Client: How does a small protein cover a surface where oily and aromatic side chains lie among charged ones, without leaving those charges badly paired? My target is an Rgg/GadR/MutR family transcriptional regulator from Lactococcus, possibly just one domain of it, and my binder is a 63-residue minibinder.

Target: MIYKKYGEVFKKLRLQHHLLLSDFERVGLSKSTLSYFENGKSMISLDKLDLALQEMHTTFRSYMLMINNDEEDYWLSQFKEIEKAYFSNNQKNLQDIYMKNVKYDMEENQVIALSAKACYTKLSTDKIKYIENKLKSYQVWHSYEMYILVNTLEE

Starting binder: GLSGEEKKIFKELQRLTAKLQQDPDNIEKNLAELRKFVAENPDAGIVFRRQLQKDPDPFIGPR

Co-folded model of the target and the binder:
């Protein structure tokens, strides 16, 4: 579960710094509360987590990078697999990515499926228009939109 | 790094991509312009993909 990951990464950091559960009582976290958090039984408040990370000279940004390195967002994982398959000329894997995603009605799955398909065949006019309309709808572009763009440029 | 030709391609890709975000009312026209550039420059697609993997922020246009 996602909440278990927060506690697991915190425990890893605490042990790397050679700290006891009781060393965090100064930031208002009892030993039992912190133990429950580390074992995935409960969450702690954001303010308490931030203070605890500061005791370890760890920014919240660095903590989240550790959490995200173990589990990527679905769309990022899928676009990385598309790029790997594209550069290795693995049309079978591109087709598998298309088939896996096209069956779901959500926008994210549809744009991933079309991005994979565009790498190994031409999209129909209707599908090209669908992609263009989605790109038009996005007000601020980040990695997600850039991956859609790059995989559909040759259409 | 990028070769001299690849640097020229990358600079033009950045300019054309920035137009998409800066001028969304004309996205169809600006996307057609970008696609034409990619069609006319065989390495452009590869350059774009490789640079996006390294750093997506250089492709996000200025505000």
């Amino acid at each position: 579960m996602i909440y278990k990951k927060y506690g697991e990464v915190f425990k890893k950091l605490r042990l790397q710094h050679h700290l006891l559960l009781s060393d965090f009582e100064r930031v208002g976290l009892s030993k039992s509360t912190l133990s429950y958090f580390e074992n995935g039984k409960s969450m702690i408040s954001l303010d308490k987590l931030d203070l605890a990370l500061q005791e370890m000279h760890t920014t919240f940004r660095s903590y989240m990078l550790m959490i995200n390195n173990d589990e990527e967002d679905y769309w990022l994982s899928q676009f990385k697999e598309i790029e790997k398959a594209y550069f290795s000329n693995n049309q079978k894997n591109l087709q598998d990515i298309y088939m896996k995603n096209v069956k779901y009605d959500m926008e994210e799955n549809q744009v991933i499926a079309l991005s994979a398909k565009a790498c190994y065949t031409k999209l129909s006019t209707d599908k090209i228009k669908y992609i263009e309309n989605k790109l038009k709808s996005y007000q601020v572009w980040h990695s997600y939109e850039m991956y859609i763009l790059v995989n559909t440029l040759e259409e | 790094g990028l070769s001299g030709e690849e640097k020229k391609i990358f600079k033009e890709l950045q300019r054309l991509t920035a137009k998409l975000q800066q001028d969304p009312d004309n996205i169809e026209k600006n996307l057609a312009e970008l696609r034409k550039f990619v069609a006319e420059n065989p390495d452009a697609g590869i350059v774009f993909r490789r640079q996006l993997q390294k750093d997506p922020d250089p492709f996000i246009g200025p505000r």

Consultant: Every verdict on binding here is a prediction from scoring a modelled interface, so neither structures nor outcomes are measured. Each round is compared with the baseline, the best design up to that point. Mutations are always in the binder, and residues numbered above 63 belong to the target.

Client: The first round is Ile27Phe, in helix 2, where the isoleucine rests against the target's Leu135 and Lys136. What happens?

Consultant: The mutant is predicted to bind more tightly and becomes the baseline. Phe27 keeps both neighbours and also reaches Trp141, while the binder's Gln21 gains a hydrogen bond to the Trp141 backbone. The larger ring probably covers this patch more fully.

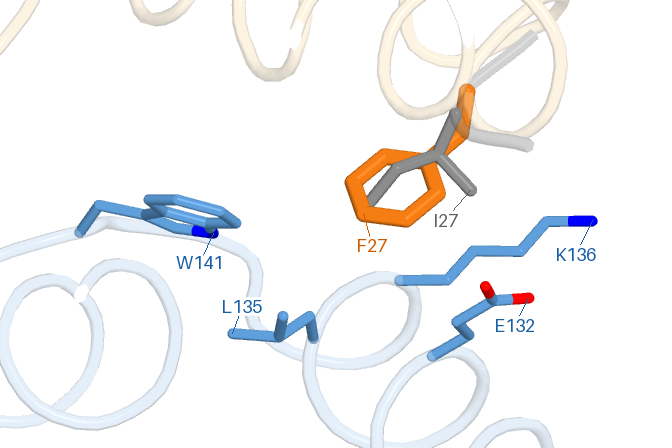
Ile27Phe, with the old side chain gray, the new one orange, and the target's Glu132, Leu135, Lys136 and Trp141 blue. Each close-up shows one of several predicted models, with close polar atoms joined by dashes; some don't hold up in repeat predictions, and the text doesn't count them.

Client: What about Gly45Asp, in helix 3? The glycine only grazes the target's Glu154.

Consultant: Computed binding is about the same, so the baseline stands. Asp45 makes a hydrogen bond to Tyr86 but brings a negative charge close to Glu154. Those effects may cancel, though several other contacts shift too.

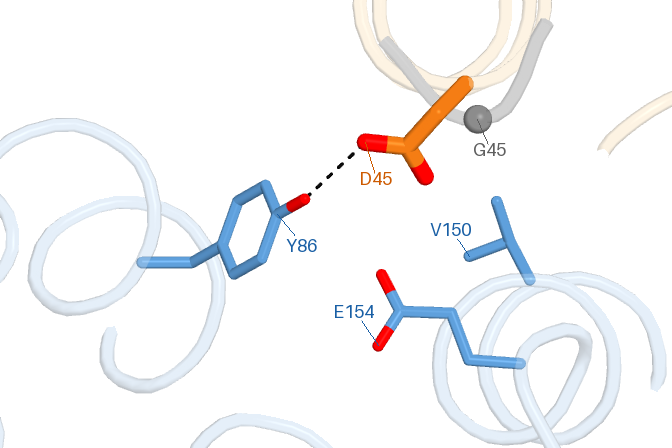
Gly45Asp beside the target's Tyr86, Val150 and Glu154.

Client: Glu28, in helix 2, forms a salt bridge with the target's Lys136. How does Glu28Ser fare?

Consultant: It is level by the score and is not kept. Ser28 has no lasting contact with the target, which suggests that the salt bridge adds little, perhaps because water serves both charges nearly as well.

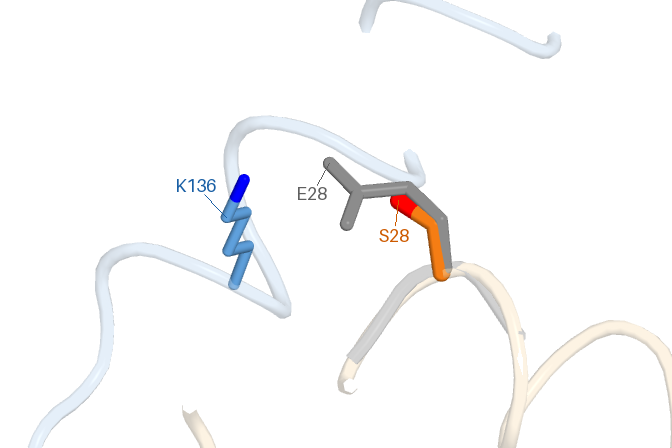
Glu28Ser with the target's Lys136.

Client: Next comes Gly45Asn/Asp57Gln/Arg63Gln. Gly45 grazes Glu154, while Asp57 in helix 4 and Arg63 in the end loop have no stable partner on the target.

Consultant: Computed binding goes up, and all three mutations carry forward. Asn45 hydrogen-bonds to Tyr86 and the Val150 backbone, and lies against Glu154 without a like charge. Neither glutamine settles on the target, and Gln21 loses its backbone bond. Asn45 makes the visible new contacts, but this round cannot apportion the credit.

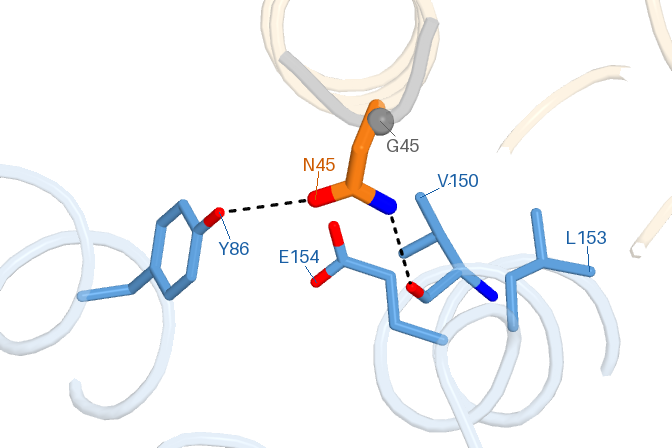
Gly45Asn among the target's Tyr86, Val150, Leu153 and Glu154.

Client: In helix 1, Thr17 leans on the target's Met146. What does Thr17Ser do?

Consultant: Predicted binding hardly moves, and threonine stays. Serine, a methyl group smaller, only brushes Met146, so that contact seems to be a minor one.

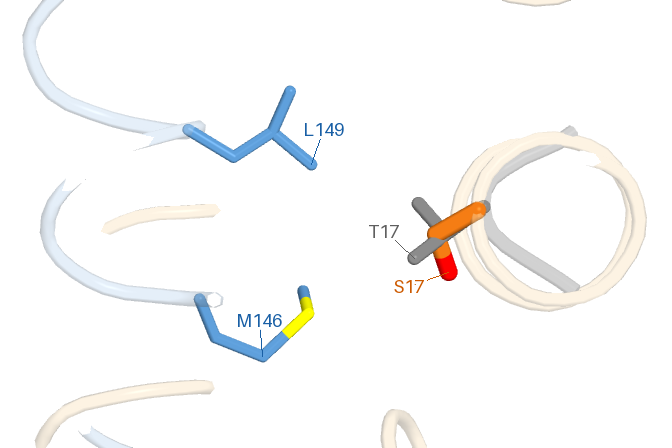
Thr17Ser near the target's Met146 and Leu149.

Client: And Gln21Val, in the same helix? The glutamine lies against the target's Trp141.

Consultant: This design is superior by the score and becomes the baseline. Val21 still meets Trp141, and the binder's Gln63 now settles against Val140 and Trp141, with a hydrogen bond to the latter's backbone. Leu20 and Phe27 lose touch with Trp141, as Phe48 does with Leu149. A compact nonpolar side chain may suit the tryptophan ring, although the gain could also come from the newly engaged loop.

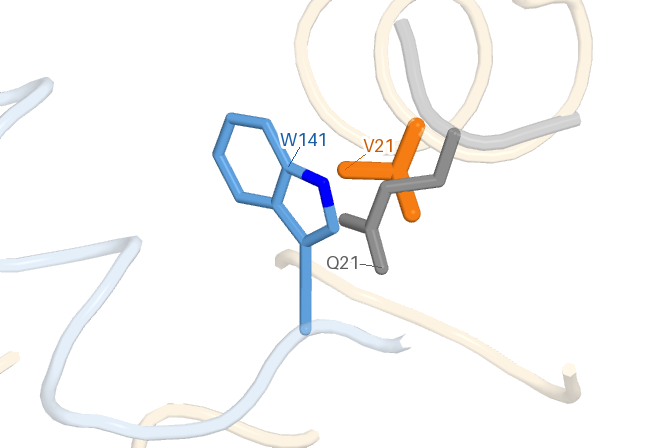
Gln21Val with the target's Trp141.

Client: How about Phe27Tyr/Glu28Gln/Arg49Trp? Phe27 touches Leu135 and Lys136, and Glu28 pairs with Lys136. Arg49, in helix 3, lies along Tyr86, Phe87 and Val150, with a salt bridge to Glu83 and a hydrogen bond to Asn151.

Consultant: It is predicted to bind far worse and is dropped. The binder cannot be placed reliably on the target, so there are no new contacts to describe. Exchanging a well-connected arginine for a bulky, uncharged ring is a plausible cause, but the other two mutations may contribute.

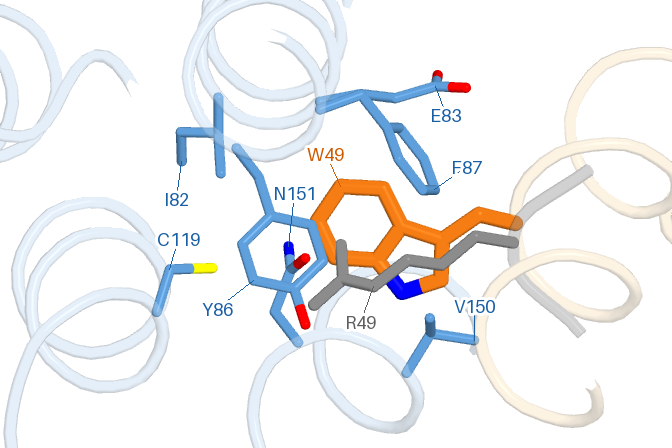
Arg49Trp with target residues including Glu83, Tyr86, Phe87, Val150 and Asn151.

Client: Thr17Ile returns to the helix 1 threonine beside the target's Met146. What is the result?

Consultant: Computed binding goes down, so Thr17 remains. Ile17 still touches Met146, but the binder's Phe48 shifts from Met146 to Leu149, and Asn45 loses its bond to Tyr86. Since serine is tolerated, the extra bulk may be disturbing the neighbouring packing.

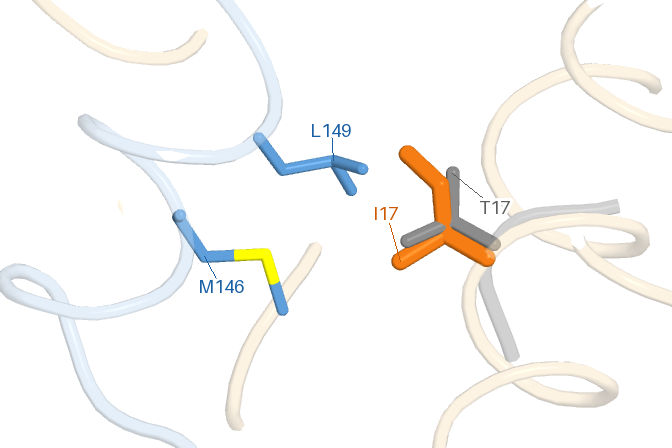
Thr17Ile near the target's Met146 and Leu149.

Client: Arg50, in helix 3, rests on the target's Phe87. What comes of Arg50Ile?

Consultant: The two are about equal by the score, and the baseline keeps arginine. Ile50 also rests on Phe87, so this contact apparently needs no positive charge.

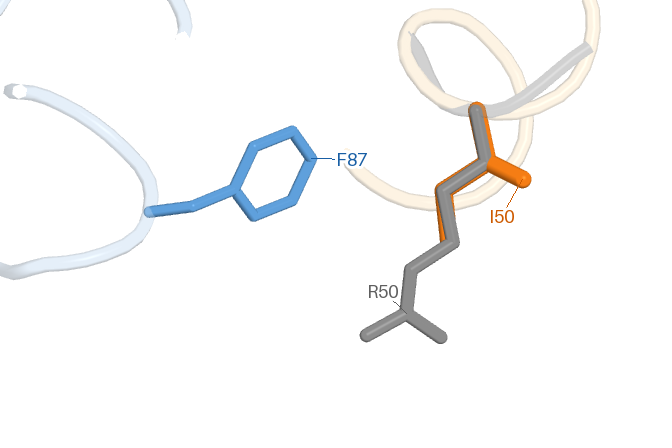
Arg50Ile with the target's Phe87.

Client: Then there is Gln63Arg. This loop glutamine touches the target's Val140 and Trp141 and bonds to the Trp141 backbone.

Consultant: The mutant is predicted to bind more weakly, and Gln63 stays. Arg63 bonds to the backbone of Gln139 instead, giving up the glutamine's contacts. This isolates one of the three earlier mutations: in the present baseline, glutamine is favored, probably because it fits more closely against Val140 and Trp141.

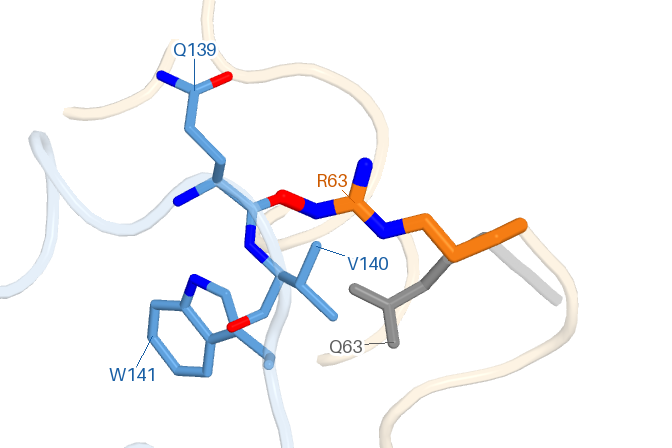
Gln63Arg beside the target's Gln139, Val140 and Trp141.

Client: What of Leu20Phe/Val21Leu/Phe27Leu, across helices 1 and 2? Leu20 touches Leu149, Val21 touches Trp141, and Phe27 covers Leu135 and Lys136.

Consultant: The combination is inferior by the score and is set aside. Phe20 adds a contact with Trp141 and Leu21 retains one, but Leu27 holds only Lys136. All three positions remain hydrophobic, so shape is the likely issue, although no single mutation can be blamed.

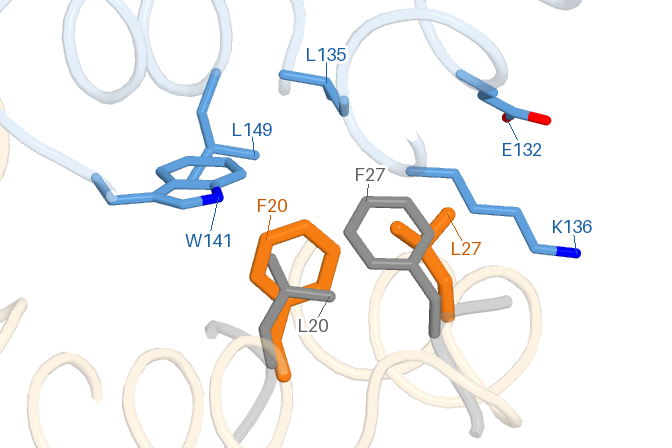
Phe27Leu and Leu20Phe with the target's Glu132, Leu135, Lys136, Trp141 and Leu149.

Client: Asn45Ser/Arg49Thr/Gln53Glu lies wholly in helix 3. Asn45 bonds to Tyr86, Arg49 links Glu83 and Asn151 across the aromatic patch, and Gln53 touches Glu83. How does it do?

Consultant: Computed binding goes down sharply, and none of these is kept. Ser45 bonds to Glu154 in place of Tyr86. Thr49 touches only Glu83 and Phe87, without the salt bridge or hydrogen bond, and Glu53 puts a negative charge beside Glu83. Removing a positive partner from that glutamate while adding a negative neighbour may well be costly, but the effects cannot be separated.

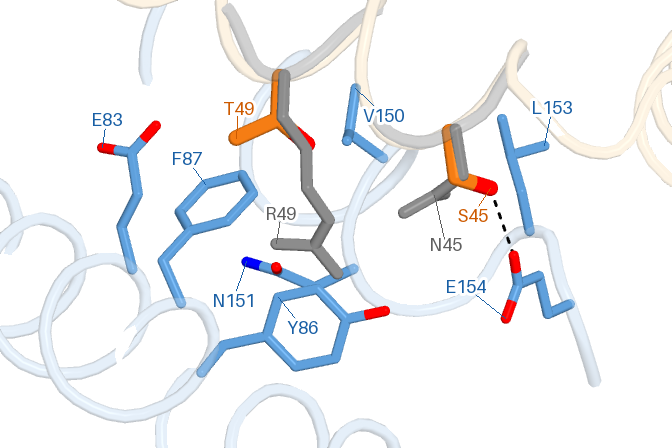
Arg49Thr and Asn45Ser with target residues including Glu83, Tyr86, Phe87, Asn151 and Glu154.

Client: And Val38Arg/Phe48Ile/Gln63Leu? Val38, in helix 2, skims Leu153 and Glu154. Phe48, in helix 3, sits on Met146, Val150 and Leu153, and Gln63 holds Val140 and Trp141.

Consultant: This one is predicted to bind much more weakly, leaving the baseline unchanged. Arg38 makes fuller contact with Leu153 and Glu154, but Ile48 misses Met146 and Leu63 has no steady hold on the target. Losing both the ring and the loop's hydrogen bond could explain the drop, though the arginine may share the blame.

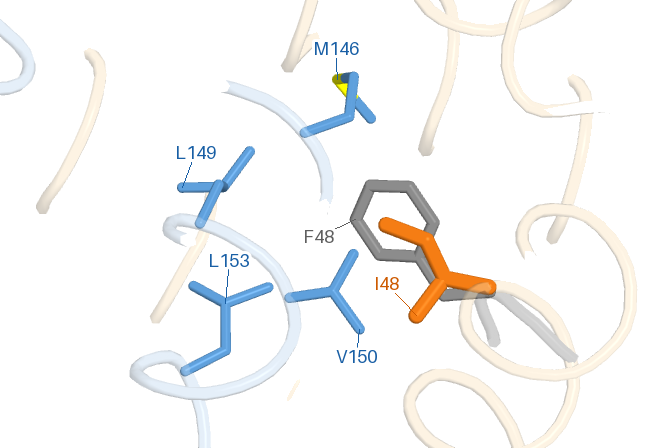
Phe48Ile among the target's Met146, Leu149, Val150 and Leu153.

Client: What does Phe27Gln do alone, replacing the ring that lies on Leu135 and Lys136?

Consultant: It is predicted to bind worse, so Phe27 stays. Gln27 hydrogen-bonds to the backbone of both target residues and still touches Lys136, but the binder's Glu28 loses its salt bridge. Polar groups must shed water to bond at an interface, and these bonds probably fail to repay the lost nonpolar packing.

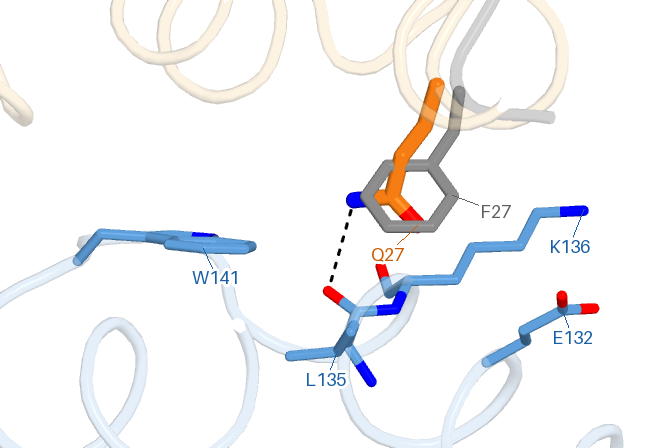
Phe27Gln with the target's Glu132, Leu135, Lys136 and Trp141.

Client: Arg49Lys changes the arginine that contacts Glu83, Tyr86, Phe87, Val150 and Asn151. What is the prediction?

Consultant: Lysine is inferior by the score and is not adopted. It still lies along Tyr86, Phe87 and Val150, but the links to Glu83 and Asn151 disappear, as does the bond from Asn45 to Tyr86. Positive charge alone seems insufficient. Arginine's broad, flat tip can donate hydrogen bonds to partners that lysine may be unable to span.

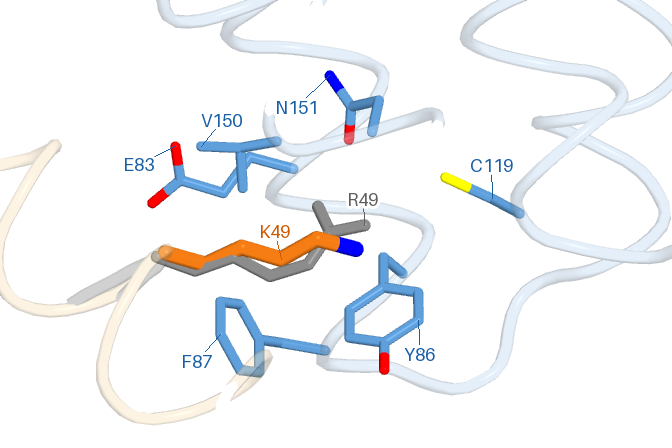
Arg49Lys with target residues including Glu83, Tyr86, Phe87, Val150 and Asn151.

Client: In helix 4, Ile60 nestles against the target's Trp141, His142 and Met146. How does Ile60Met compare?

Consultant: Computed binding goes down, and isoleucine remains. Met60 has the same neighbours, but Phe48 loses Met146, and Gln63 loses both Val140 and its backbone bond. The longer, unbranched chain may displace these nearby binder residues.

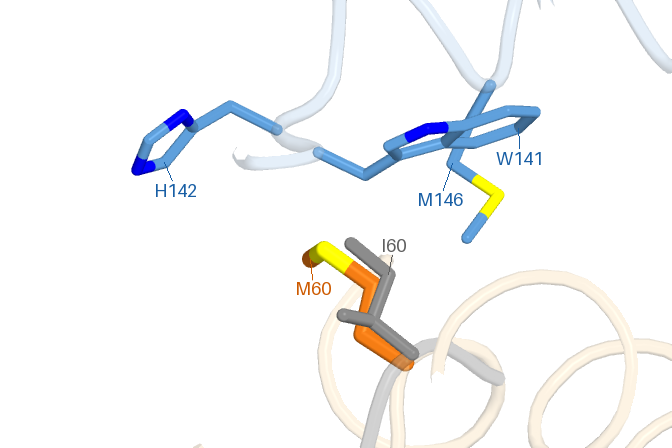
Ile60Met beside the target's Trp141, His142 and Met146.

Client: What about Asn45Val, where the helix 3 asparagine bonds to Tyr86 and touches Glu154?

Consultant: It is predicted to bind about as well, and the baseline keeps Asn45. Valine retains the Glu154 contact but cannot make the side-chain hydrogen bond. That bond therefore looks dispensable, a further reason not to credit it with the earlier three-mutation gain.

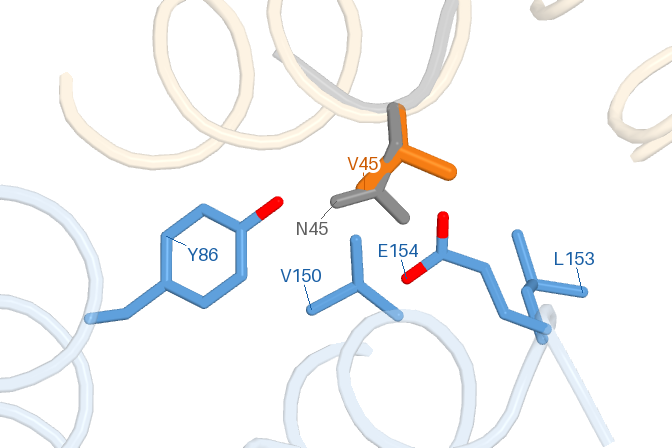
Asn45Val among the target's Tyr86, Val150, Leu153 and Glu154.

Client: How does Phe27Leu/Val38Lys/Arg50Lys fare? Phe27 covers Leu135 and Lys136, Val38 skims Leu153 and Glu154, and Arg50 rests on Phe87.

Consultant: The design is predicted to bind more weakly and is not carried forward. Leu27 touches Glu132, Leu135 and Lys136, Lys38 bonds to the Leu153 backbone, and Lys50 scarcely reaches Phe87. The binder's Arg35 also loses its bond to the Thr152 backbone. These mixed changes point to no clear cause.

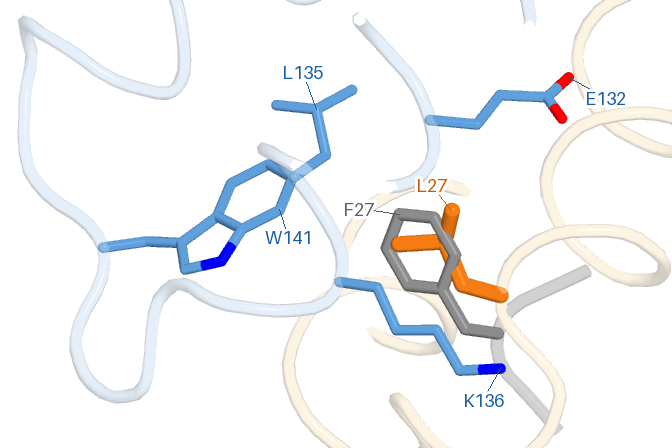
Phe27Leu with the target's Glu132, Leu135, Lys136 and Trp141.

Client: Which design is best overall?

Consultant: The one carrying Gln21Val/Ile27Phe/Gly45Asn/Asp57Gln/Arg63Gln. It is predicted to bind far better than the start, and its interface is modelled with confidence.

Final binder: GLSGEEKKIFKELQRLTAKLVQDPDNFEKNLAELRKFVAENPDANIVFRRQLQKDPQPFIGPQ

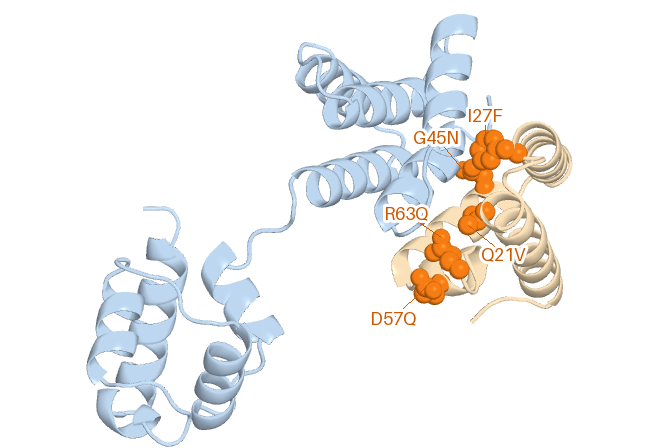
The whole final complex, with the target pale blue, the binder pale orange, and side chains that differ from the start as orange spheres.

Client: So what does this target want from a binder?

Consultant: The predictions favor closely fitted nonpolar side chains with a few well-placed polar ones. Single mutations support phenylalanine at 27 against Leu135 and Lys136, valine at 21 against Trp141, and isoleucine at 60 against Trp141, His142 and Met146. They also favor arginine at 49, linking Glu83 and Asn151, and glutamine at 63, bonding to the Trp141 backbone.

In the model, the binder's Leu34, Phe48, Leu52 and Phe59 cover the hydrophobic stretch from Met146 to Leu153, and Arg35 pairs with Glu132, though none of these is tested alone. Positions 28, 45 and 50 look more forgiving.

The predictions argue against extra bulk at 17, glutamine at 27, lysine at 49, methionine at 60 and arginine at 63. Less certainly, since the evidence comes from combined mutations, they discourage removing the ring at 48 or placing a negative charge beside the target's Glu83.